# Binding a MarR-family regulator: mutations in a nanobody interface

The target is a DNA-binding transcriptional regulator of the MarR family from Hyphomicrobiales, and the sequence shown may be one domain of it. Its site poses a mixed problem. One helix offers a greasy, partly aromatic surface (Leu111, Val112, Trp114) beside the charged Glu108 and Lys115. Next to it lies a more polar patch around Thr46, Val49 and Ser50. A binder must bury hydrophobic side chains without neglecting charge and polarity.

Target sequence: MKKKASVDPNYCNNTVLRQATRRMGQLYDSIIAPSGLRATQLGLLTHVVSLGEPTMRELAEDMVMDQSALGHTLKPLERSGYLELIVDPQDRRARRIRLTQAGTRKFEDTLVLWKTAQDSFEAAFGAEKAAELRAVLTFLASDDFELAFNAPTPSAPGD

The binder is a nanobody, numbered here sequentially along the chain.

Starting binder sequence: QVQLQESGGGLVQAGGSLRLSCAASGQTFLIFFMGWFRQAPGKEREFVALIARRTGRTYYADSVQGRFTISRDNAETTVYLQMNSLKPEDTAVYYCAALKVFPGYSSGDVDYWGQGTQVTVSS

Structure prediction before any mutation:
Amino acid sequence: MKKKASVDPNYCNNTVLRQATRRMGQLYDSIIAPSGLRATQLGLLTHVVSLGEPTMRELAEDMVMDQSALGHTLKPLERSGYLELIVDPQDRRARRIRLTQAGTRKFEDTLVLWKTAQDSFEAAFGAEKAAELRAVLTFLASDDFELAFNAPTPSAPGD
Amino acid sequence: QVQLQESGGGLVQAGGSLRLSCAASGQTFLIFFMGWFRQAPGKEREFVALIARRTGRTYYADSVQGRFTISRDNAETTVYLQMNSLKPEDTAVYYCAALKVFPGYSSGDVDYWGQGTQVTVSS
Repeated sequence: MKKKASVDPNYCNNTVLRQATRRMGQLYDSIIAPSGLRATQLGLLTHVVSLGEPTMRELAEDMVMDQSALGHTLKPLERSGYLELIVDPQDRRARRIRLTQAGTRKFEDTLVLWKTAQDSFEAAFGAEKAAELRAVLTFLASDDFELAFNAPTPSAPGD
Repeated sequence: QVQLQESGGGLVQAGGSLRLSCAASGQTFLIFFMGWFRQAPGKEREFVALIARRTGRTYYADSVQGRFTISRDNAETTVYLQMNSLKPEDTAVYYCAALKVFPGYSSGDVDYWGQGTQVTVSS
């Protein structure tokens, strides 16, 4: 069979990753919809809890986002009363982000729905394969991968 | 619902070491902090150590800083307390503790408790 002249978009590593991300977002959003949160908002709250009252910089770095995009994502959650900015007790010029009491209740309720989404994913995909996928995706998001990706491509040795 | 199962307590001479373990099961996805409290006879439960499960950040009571080390396994369902340079004052029932969203350092902050394991340090 003759190869097409056009580029197959599914050959691009970035394209297939973005397609998978959009599909997963749609599936998780549908399951967690009763909470009133989207999957991206749950992800943001999870990072805030895990980092323990991060600064904007710390949160943006952990989520691999620029701070402007992070700010746009934070605003609806702040307006809904789920997040608040507090003065950093060790640096009066800095602000830290934390969940309010209402945000904590919303987060915990949404995590129960999220568990259903996780269970559905692992039933369809396989629990061991899901763990392998998380390890791969964690590596792709890491600073180590960024350094490796940006490293000069060496010539083949001894050829 | 989260269940916590401790192990590793026992009798040890002063200056010795013990390692406690605590395995979490059930809805562990709700738990962001795990750690240890202890209760000596006639006293209230007091904070010993805490670890943030995702980040690995650790917190210690002043009385154990430098002598005790809290750690976690790769699956983040088990935490360990390595207790070195033990003193008779460390004698207590040690309770595994799980906290949902916020770190906490008093017994009222804890969402789930283990059954406790006795640690006795003889002089």

In the starting design, binder Phe29 and Phe32 (CDR1) cover the greasy helix, with Phe32 also reaching Thr46 and Val49. Arg54 and Thr55 (CDR2) rest on Ser50. In CDR3, Lys100 forms a salt bridge with Glu108, and Val101 sits among Val49, Thr104, Phe107 and Glu108.

Structures and outcomes alike are computed by a prediction model, not measured, and real binding may differ.

Each candidate below is compared with the baseline, the best design so far.

## Arginine in place of Phe33 and Pro103

Against the target, the Arg33/Arg103 form is predicted to perform far worse than the baseline, which stays. In the baseline, Phe33 (CDR1) makes only marginal contact with target Val49, and Pro103 (CDR3) has no steady partner. The model finds no reliable placement for the candidate, so the contacts do not explain the size of the loss or divide it between the mutations.

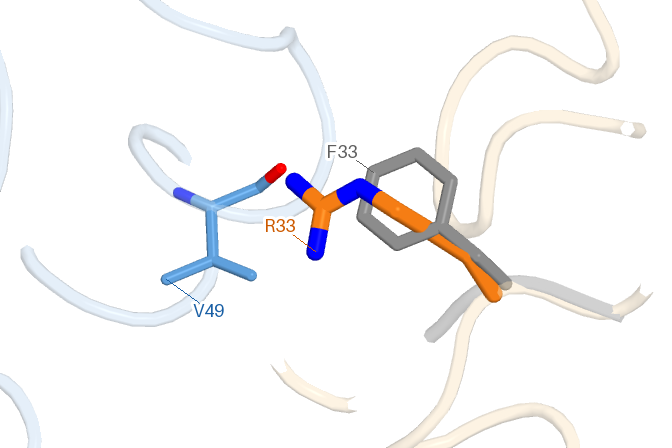
Arginine in place of Phe33, laid onto the earlier design's pose, near target Val49; old side chain gray, new one orange, target residues blue. Only one of the repeated predictions is pictured each time, with dashes for its possible hydrogen bonds; only those that persist from model to model count as bonds in the text.

## Glutamine in place of Thr55

Here is what glutamine in place of Thr55 is expected to do to this binder: it lowers affinity sharply. The baseline is unchanged. Thr55 (CDR2) is a small residue resting on target Ser50. Glutamine is also polar but longer, and the predicted pose is no longer dependable. Extra bulk is a plausible cause.

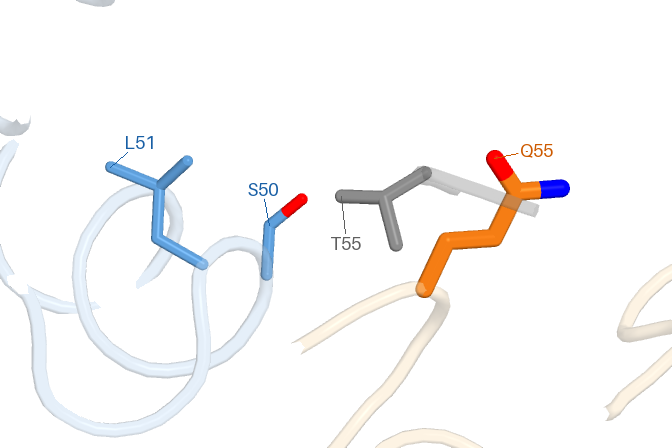
Glutamine in place of Thr55, with target Ser50 and Leu51.

## Arginine in place of Phe33, tyrosine in place of Arg54

Per the model, the Arg33/Tyr54 pair probably impairs recognition of the target severely, and the baseline holds. Phe33 has little contact to lose, whereas Arg54 (CDR2) lies against target Ser50. Tyrosine removes its positive charge, which may matter, but the two mutations come together and the pose is uncertain.

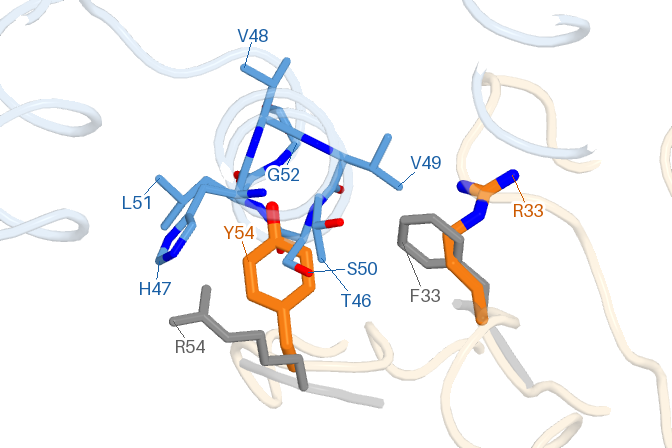
Arginine in place of Phe33 and tyrosine in place of Arg54, laid onto the earlier design's pose, around target Val49, Ser50 and Gly52.

## Arginine in place of Pro103

Under arginine in place of Pro103, predicted affinity for the target goes up by a large margin, and this candidate becomes the baseline. Pro103 had no steady partner; Arg103 lies against target Thr104 and hydrogen-bonds to it. Elsewhere, Phe33 now meets Gly52 and Lys100 lies closer along Glu108, while Val101 lets go of Glu108. A polar side chain that can hydrogen-bond probably suits this spot better than proline. Since Arg103 helps by itself, Arg33 is the likely burden in the first candidate.

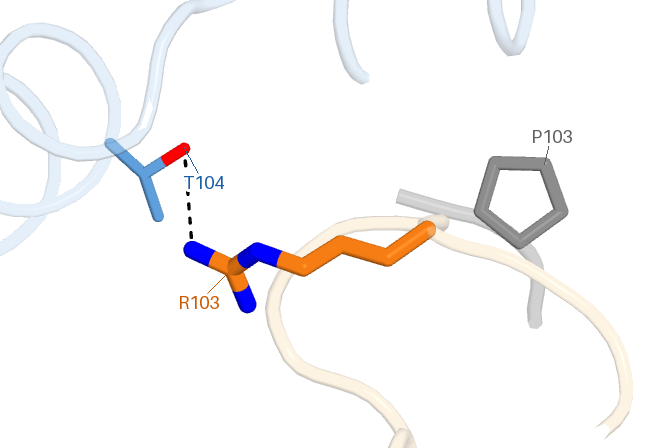
Arginine in place of Pro103, with the old binder laid onto the new pose, at target Thr104.

## Arginine 33 and tyrosine 54 on the new baseline

Arginine for Phe33 with tyrosine for Arg54, against the target: strongly unfavorable, by prediction. The Arg103 baseline stays. Here Phe33 touches target Gly52, and Arg54 both contacts Ser50 and forms a salt bridge with Asp62. Tyrosine cannot supply that charge, a likely part of the loss, though Arg33 may share the blame. The candidate's own pose is unclear.

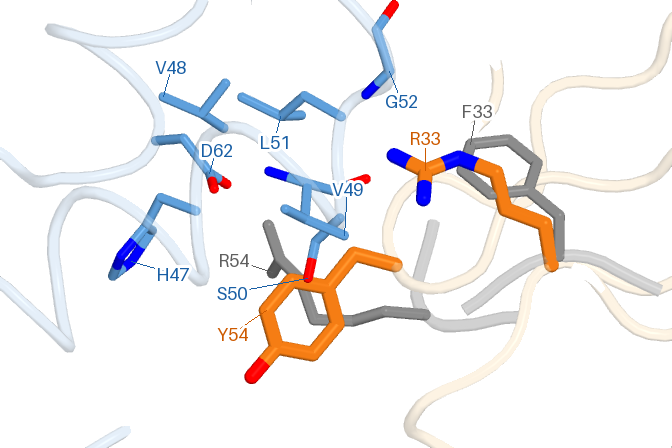
Arginine in place of Phe33 and tyrosine in place of Arg54, laid onto the earlier design's pose, near target Ser50, Gly52 and Asp62.

## Lysine in place of Leu30, arginine in place of Phe32

If we introduce lysine at Leu30 and arginine at Phe32, what we should see, by prediction, is much looser binding. The baseline is retained. Leu30 only grazes target Glu108 and Leu111, but Phe32 is buried among Thr46, Val49, Ser50, Phe107 and Leu111. Putting a charge in that largely greasy pocket is probably costly. The pair leaves lysine's own effect unknown.

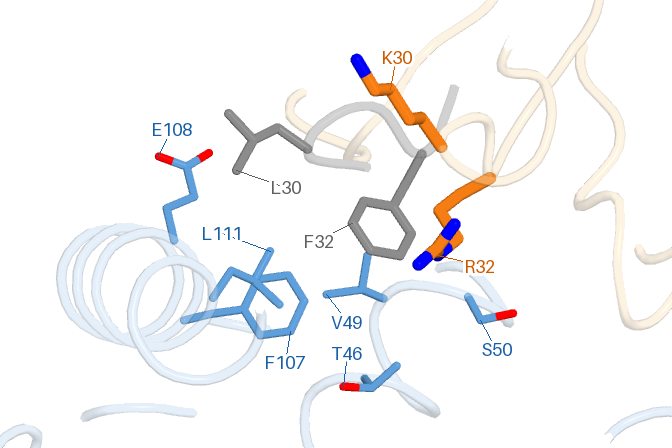
Lysine in place of Leu30 and arginine in place of Phe32, among target Val49, Phe107, Glu108 and Leu111.

## Leucine in place of Phe32

Against the target, the Leu32 form is modelled as performing far worse than the baseline, which is kept. Leucine preserves the greasy character of Phe32 but not its aromatic ring, and no trustworthy pose emerges. As the only mutation here, it suggests that hydrophobicity alone is not enough among Val49, Phe107 and Leu111.

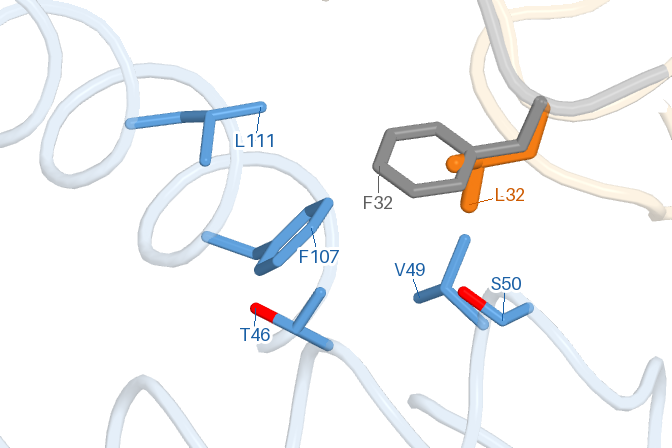
Leucine in place of Phe32, laid onto the earlier design's pose, with target Val49, Phe107 and Leu111.

## Tyrosine in place of Arg54 and Phe102

Here is what tyrosine at both Arg54 and Phe102 is predicted to do: it lowers affinity greatly. The baseline remains. This time the contacts can be followed. Tyr54 makes only slight contact with target Ser50 and loses the salt bridge with Asp62. Position 102 (CDR3) stays at the fringe, near Glu53, before and after. Thr55 gains Leu51, but Arg103 loses its contact with Thr104. The missing charge pair is the clearest likely cause, though not an isolated one.

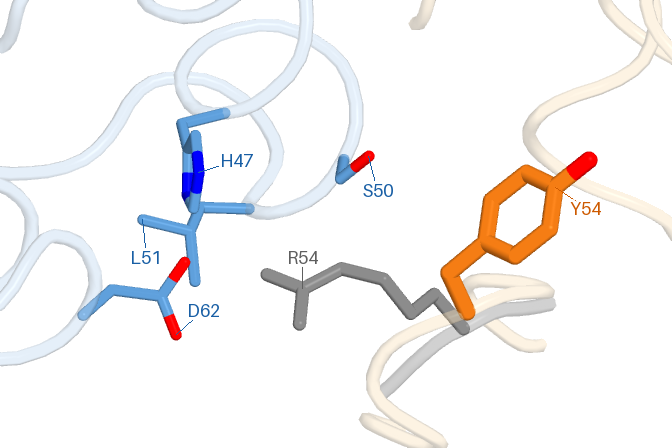
Tyrosine in place of Arg54, with target Ser50, Leu51 and Asp62.

## Arginine in place of Phe33, leucine in place of Arg53

Per the model, the Arg33/Leu53 pair probably enhances recognition of the target, a plain gain, and it becomes the baseline. Phe33's contact with Gly52 gives way to hydrogen bonds from the Arg33 side chain to the backbone of target Val49 and Ser50. Residue 53 (CDR2) has no steady contact before or after. Arg33 fared badly wherever Arg53 remained, so relief of repulsion between like charges is one possible reason. Leu53 alone is untested.

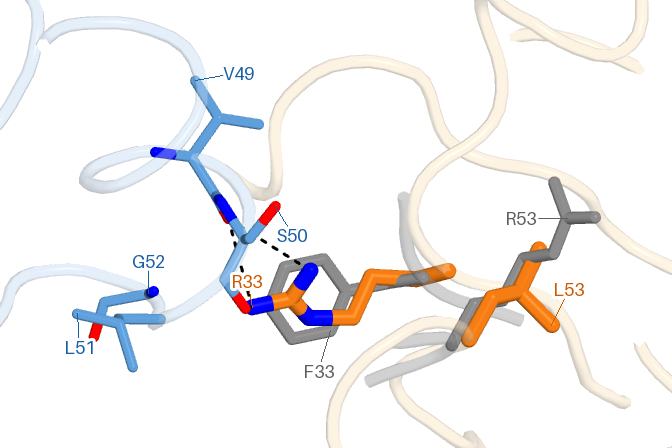
Arginine in place of Phe33 and leucine in place of Arg53, near target Val49, Ser50 and Gly52.

## Glutamate in place of Phe29

Under glutamate in place of Phe29, predicted affinity for the target goes down steeply, so the baseline stays. Phe29 (CDR1) lies across target Leu111, Val112, Trp114 and Lys115. Glutamate might pair with Lys115, but it brings a negative charge to a mostly greasy surface and gives up the aromatic ring. That loss probably dominates, though the new pose is unresolved.

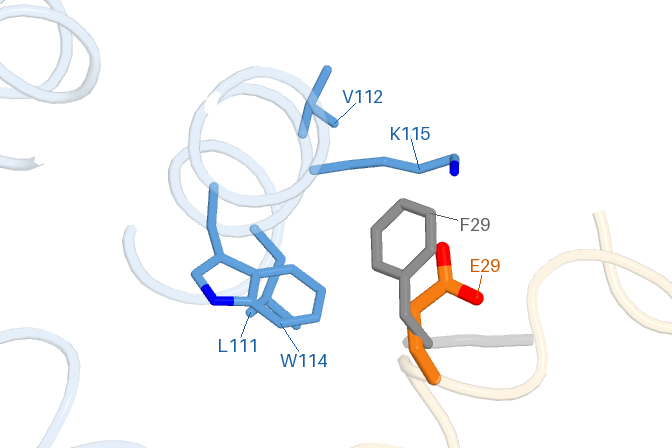
Glutamate in place of Phe29, with target Leu111, Val112, Trp114 and Lys115.

## Glutamate in place of Phe29, tryptophan in place of Phe32

Glutamate for Phe29 with tryptophan for Phe32, against the target: computed as strongly unfavorable. The baseline is not replaced. Glu29 alone is already predicted to be very costly, which may account for this result. Trp32 keeps an aromatic character but is larger than phenylalanine, and whether target Thr46, Val49, Phe107 and Leu111 could accommodate it remains open.

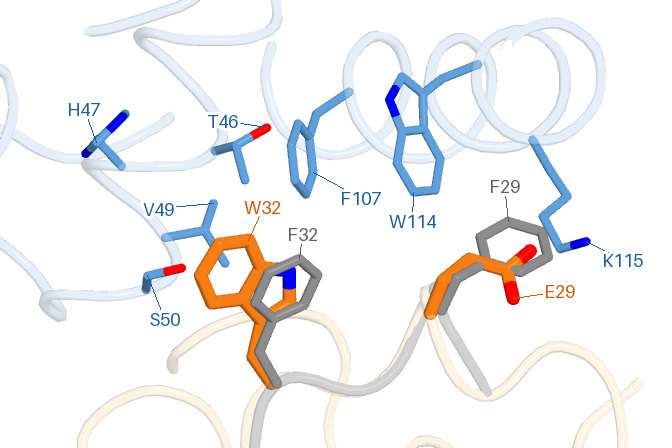
Glutamate in place of Phe29 and tryptophan in place of Phe32, laid onto the earlier design's pose, with target Val49, Phe107, Trp114 and Lys115.

## Serine in place of Phe32, histidine in place of Arg54

If we introduce serine at Phe32 and histidine at Arg54, what we should see, by prediction, is far looser binding. The baseline carries on. Serine is too small and polar to replace Phe32's contacts with target Val49, Phe107 and Leu111. Histidine is shorter than arginine and less reliably charged opposite Asp62. Either change could plausibly hurt; the pair cannot separate them.

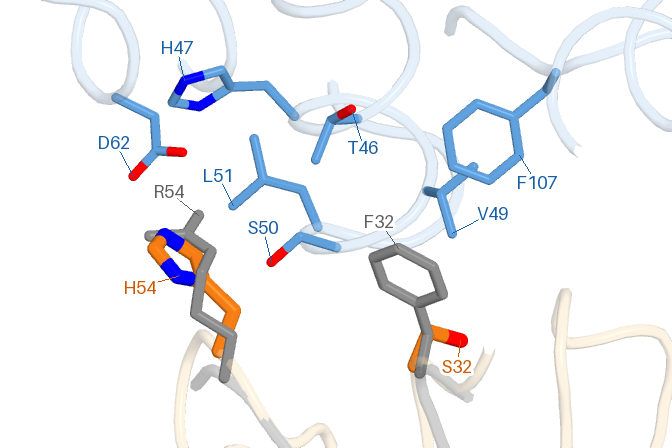
Serine in place of Phe32 and histidine in place of Arg54, with target Val49, Ser50, Asp62 and Phe107.

## Phenylalanine in place of Arg54

Against the target, the Phe54 form is expected to perform far worse than the baseline, which is retained. Arg54 is the only residue changed, so the loss belongs to this position. Phenylalanine has bulk but no charge to answer target Asp62, the probable reason for the drop.

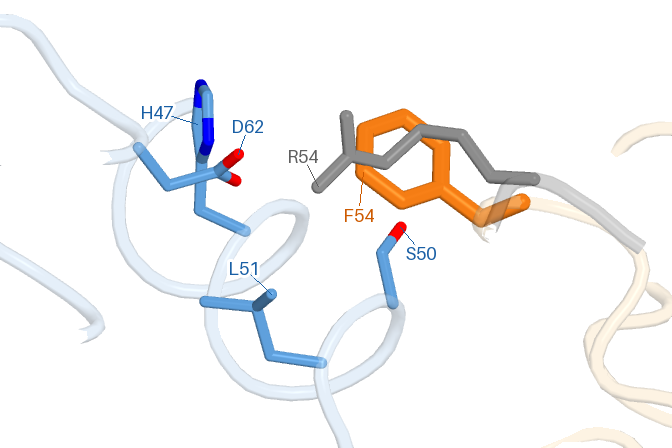
Phenylalanine in place of Arg54, laid onto the earlier design's pose, with target Ser50, Leu51 and Asp62.

## Lysine in place of Arg33, proline in place of Lys100

Here is what lysine at Arg33 with proline at Lys100 is predicted to do: it lowers affinity heavily. The baseline stands. Lys33 keeps a positive charge, but may not reproduce arginine's hydrogen bonds to the backbone of target Val49 and Ser50. Pro100 cannot form the salt bridge with Glu108, a likely contributor. Their shares are unknown.

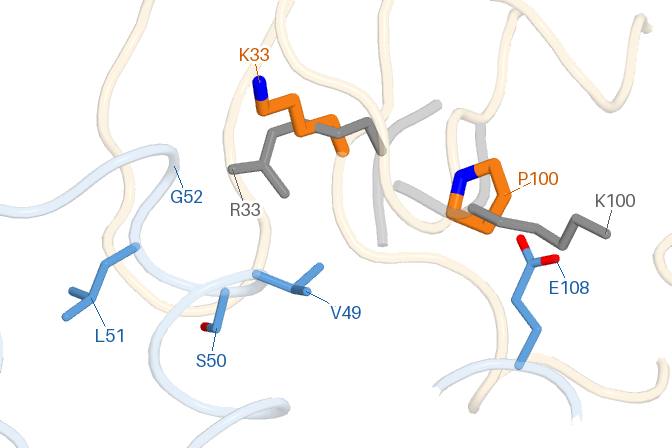
Lysine in place of Arg33 and proline in place of Lys100, with target Val49, Ser50 and Glu108.

## Leucine in place of Arg54

Per the model, leucine in place of Arg54 probably impairs recognition of the target badly, leaving the baseline as it was. Like phenylalanine, leucine is uncharged, so the salt bridge with target Asp62 is again out of reach. The two single mutations agree that a greasy side chain is a poor substitute here.

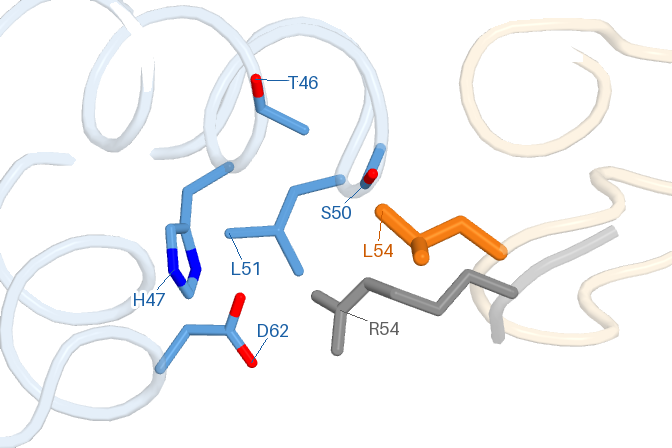
Leucine in place of Arg54, laid onto the earlier design's pose, with target Ser50, Leu51 and Asp62.

## Valine in place of Phe32, tryptophan in place of Thr55

Under valine at Phe32 and tryptophan at Thr55, predicted affinity for the target drops far below the baseline, which stays. Valine is smaller than phenylalanine and lacks its ring, so it probably fills the space near Val49, Phe107 and Leu111 poorly. Trp55 puts a large side chain where threonine lightly touches Ser50 and Leu51. The effects cannot be separated.

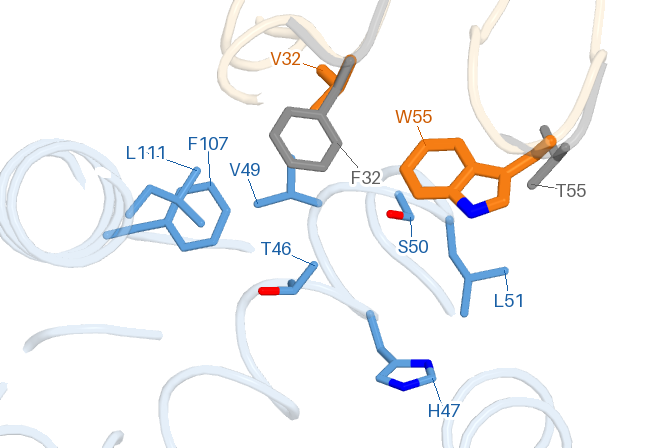
Valine in place of Phe32 and tryptophan in place of Thr55, laid onto the earlier design's pose, with target Val49, Ser50, Leu51 and Phe107.

## Isoleucine in place of Arg33 and Val101

Isoleucine for both Arg33 and Val101, against the target: strongly unfavorable, by prediction. The baseline persists. Ile33 cannot make arginine's side-chain hydrogen bonds to Val49 and Ser50, a probable cost. Ile101 is only slightly larger than valine, which sits against Val49, Thr104 and Phe107; its part in the loss is unclear.

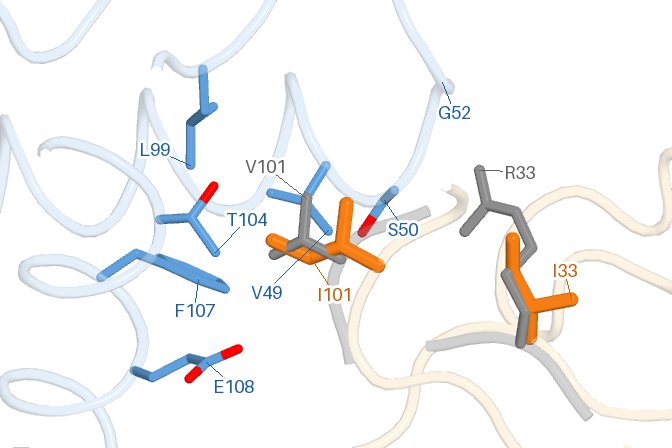
Isoleucine in place of Arg33 and Val101, with target Val49, Ser50, Thr104 and Phe107.

## Phenylalanine in place of Arg54, arginine in place of Gly104

If we introduce phenylalanine at Arg54 and arginine at Gly104, what we should see, by prediction, is much looser binding, and the baseline is unchanged. Phe54 alone is already expected to be very costly, probably because it cannot pair with target Asp62. Gly104 (CDR3) has no steady contact, and the effect of Arg104 stays unresolved.

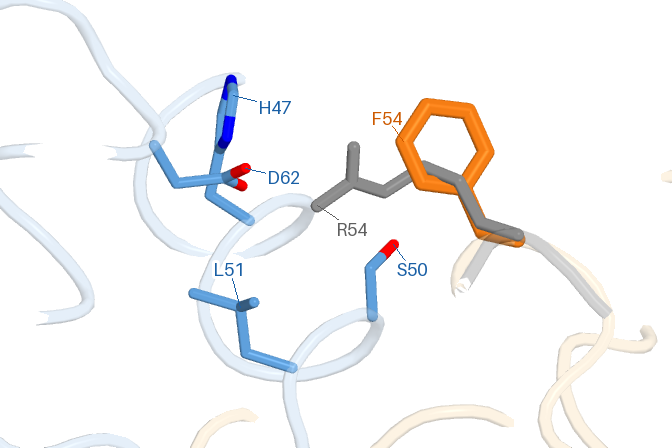
Phenylalanine in place of Arg54, laid onto the earlier design's pose, with target Ser50, Leu51 and Asp62.

## The overall best design

The best design carries Arg33, Leu53 and Arg103. It is predicted to be far better than the starting binder, with moderate confidence in its interface.

Final binder sequence: QVQLQESGGGLVQAGGSLRLSCAASGQTFLIFRMGWFRQAPGKEREFVALIALRTGRTYYADSVQGRFTISRDNAETTVYLQMNSLKPEDTAVYYCAALKVFRGYSSGDVDYWGQGTQVTVSS

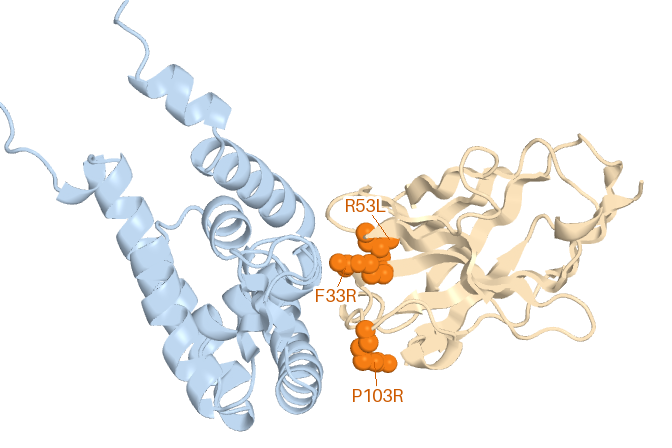
The whole final complex, target pale blue and binder pale orange, with side chains that differ from the start as orange spheres.

## What this target wants from a binder

The predictions favor an aromatic anchor at each end of CDR1's contact surface. Phe32 serves the pocket of Thr46, Val49, Phe107 and Leu111; every replacement tried is costly, though only leucine was tested alone. Phe29 suits the Leu111, Val112 and Trp114 surface, where glutamate is to be avoided.

They also favor positive charge opposite the target's acids. Arg54 answers Asp62, and neither aromatic nor aliphatic substitutes do its job. Lys100 answers Glu108, though its only replacement, proline, came with a second mutation.

Arg33 can reach the backbone of Val49 and Ser50, but its success is seen only alongside Leu53, so the two are best treated as a unit. Arg103 is favored over proline, although its contact with Thr104 is not among the main contacts of the final interface. At position 55, small threonine is favored over glutamine, and probably over tryptophan. Val101 is best left alone until isoleucine is tested by itself.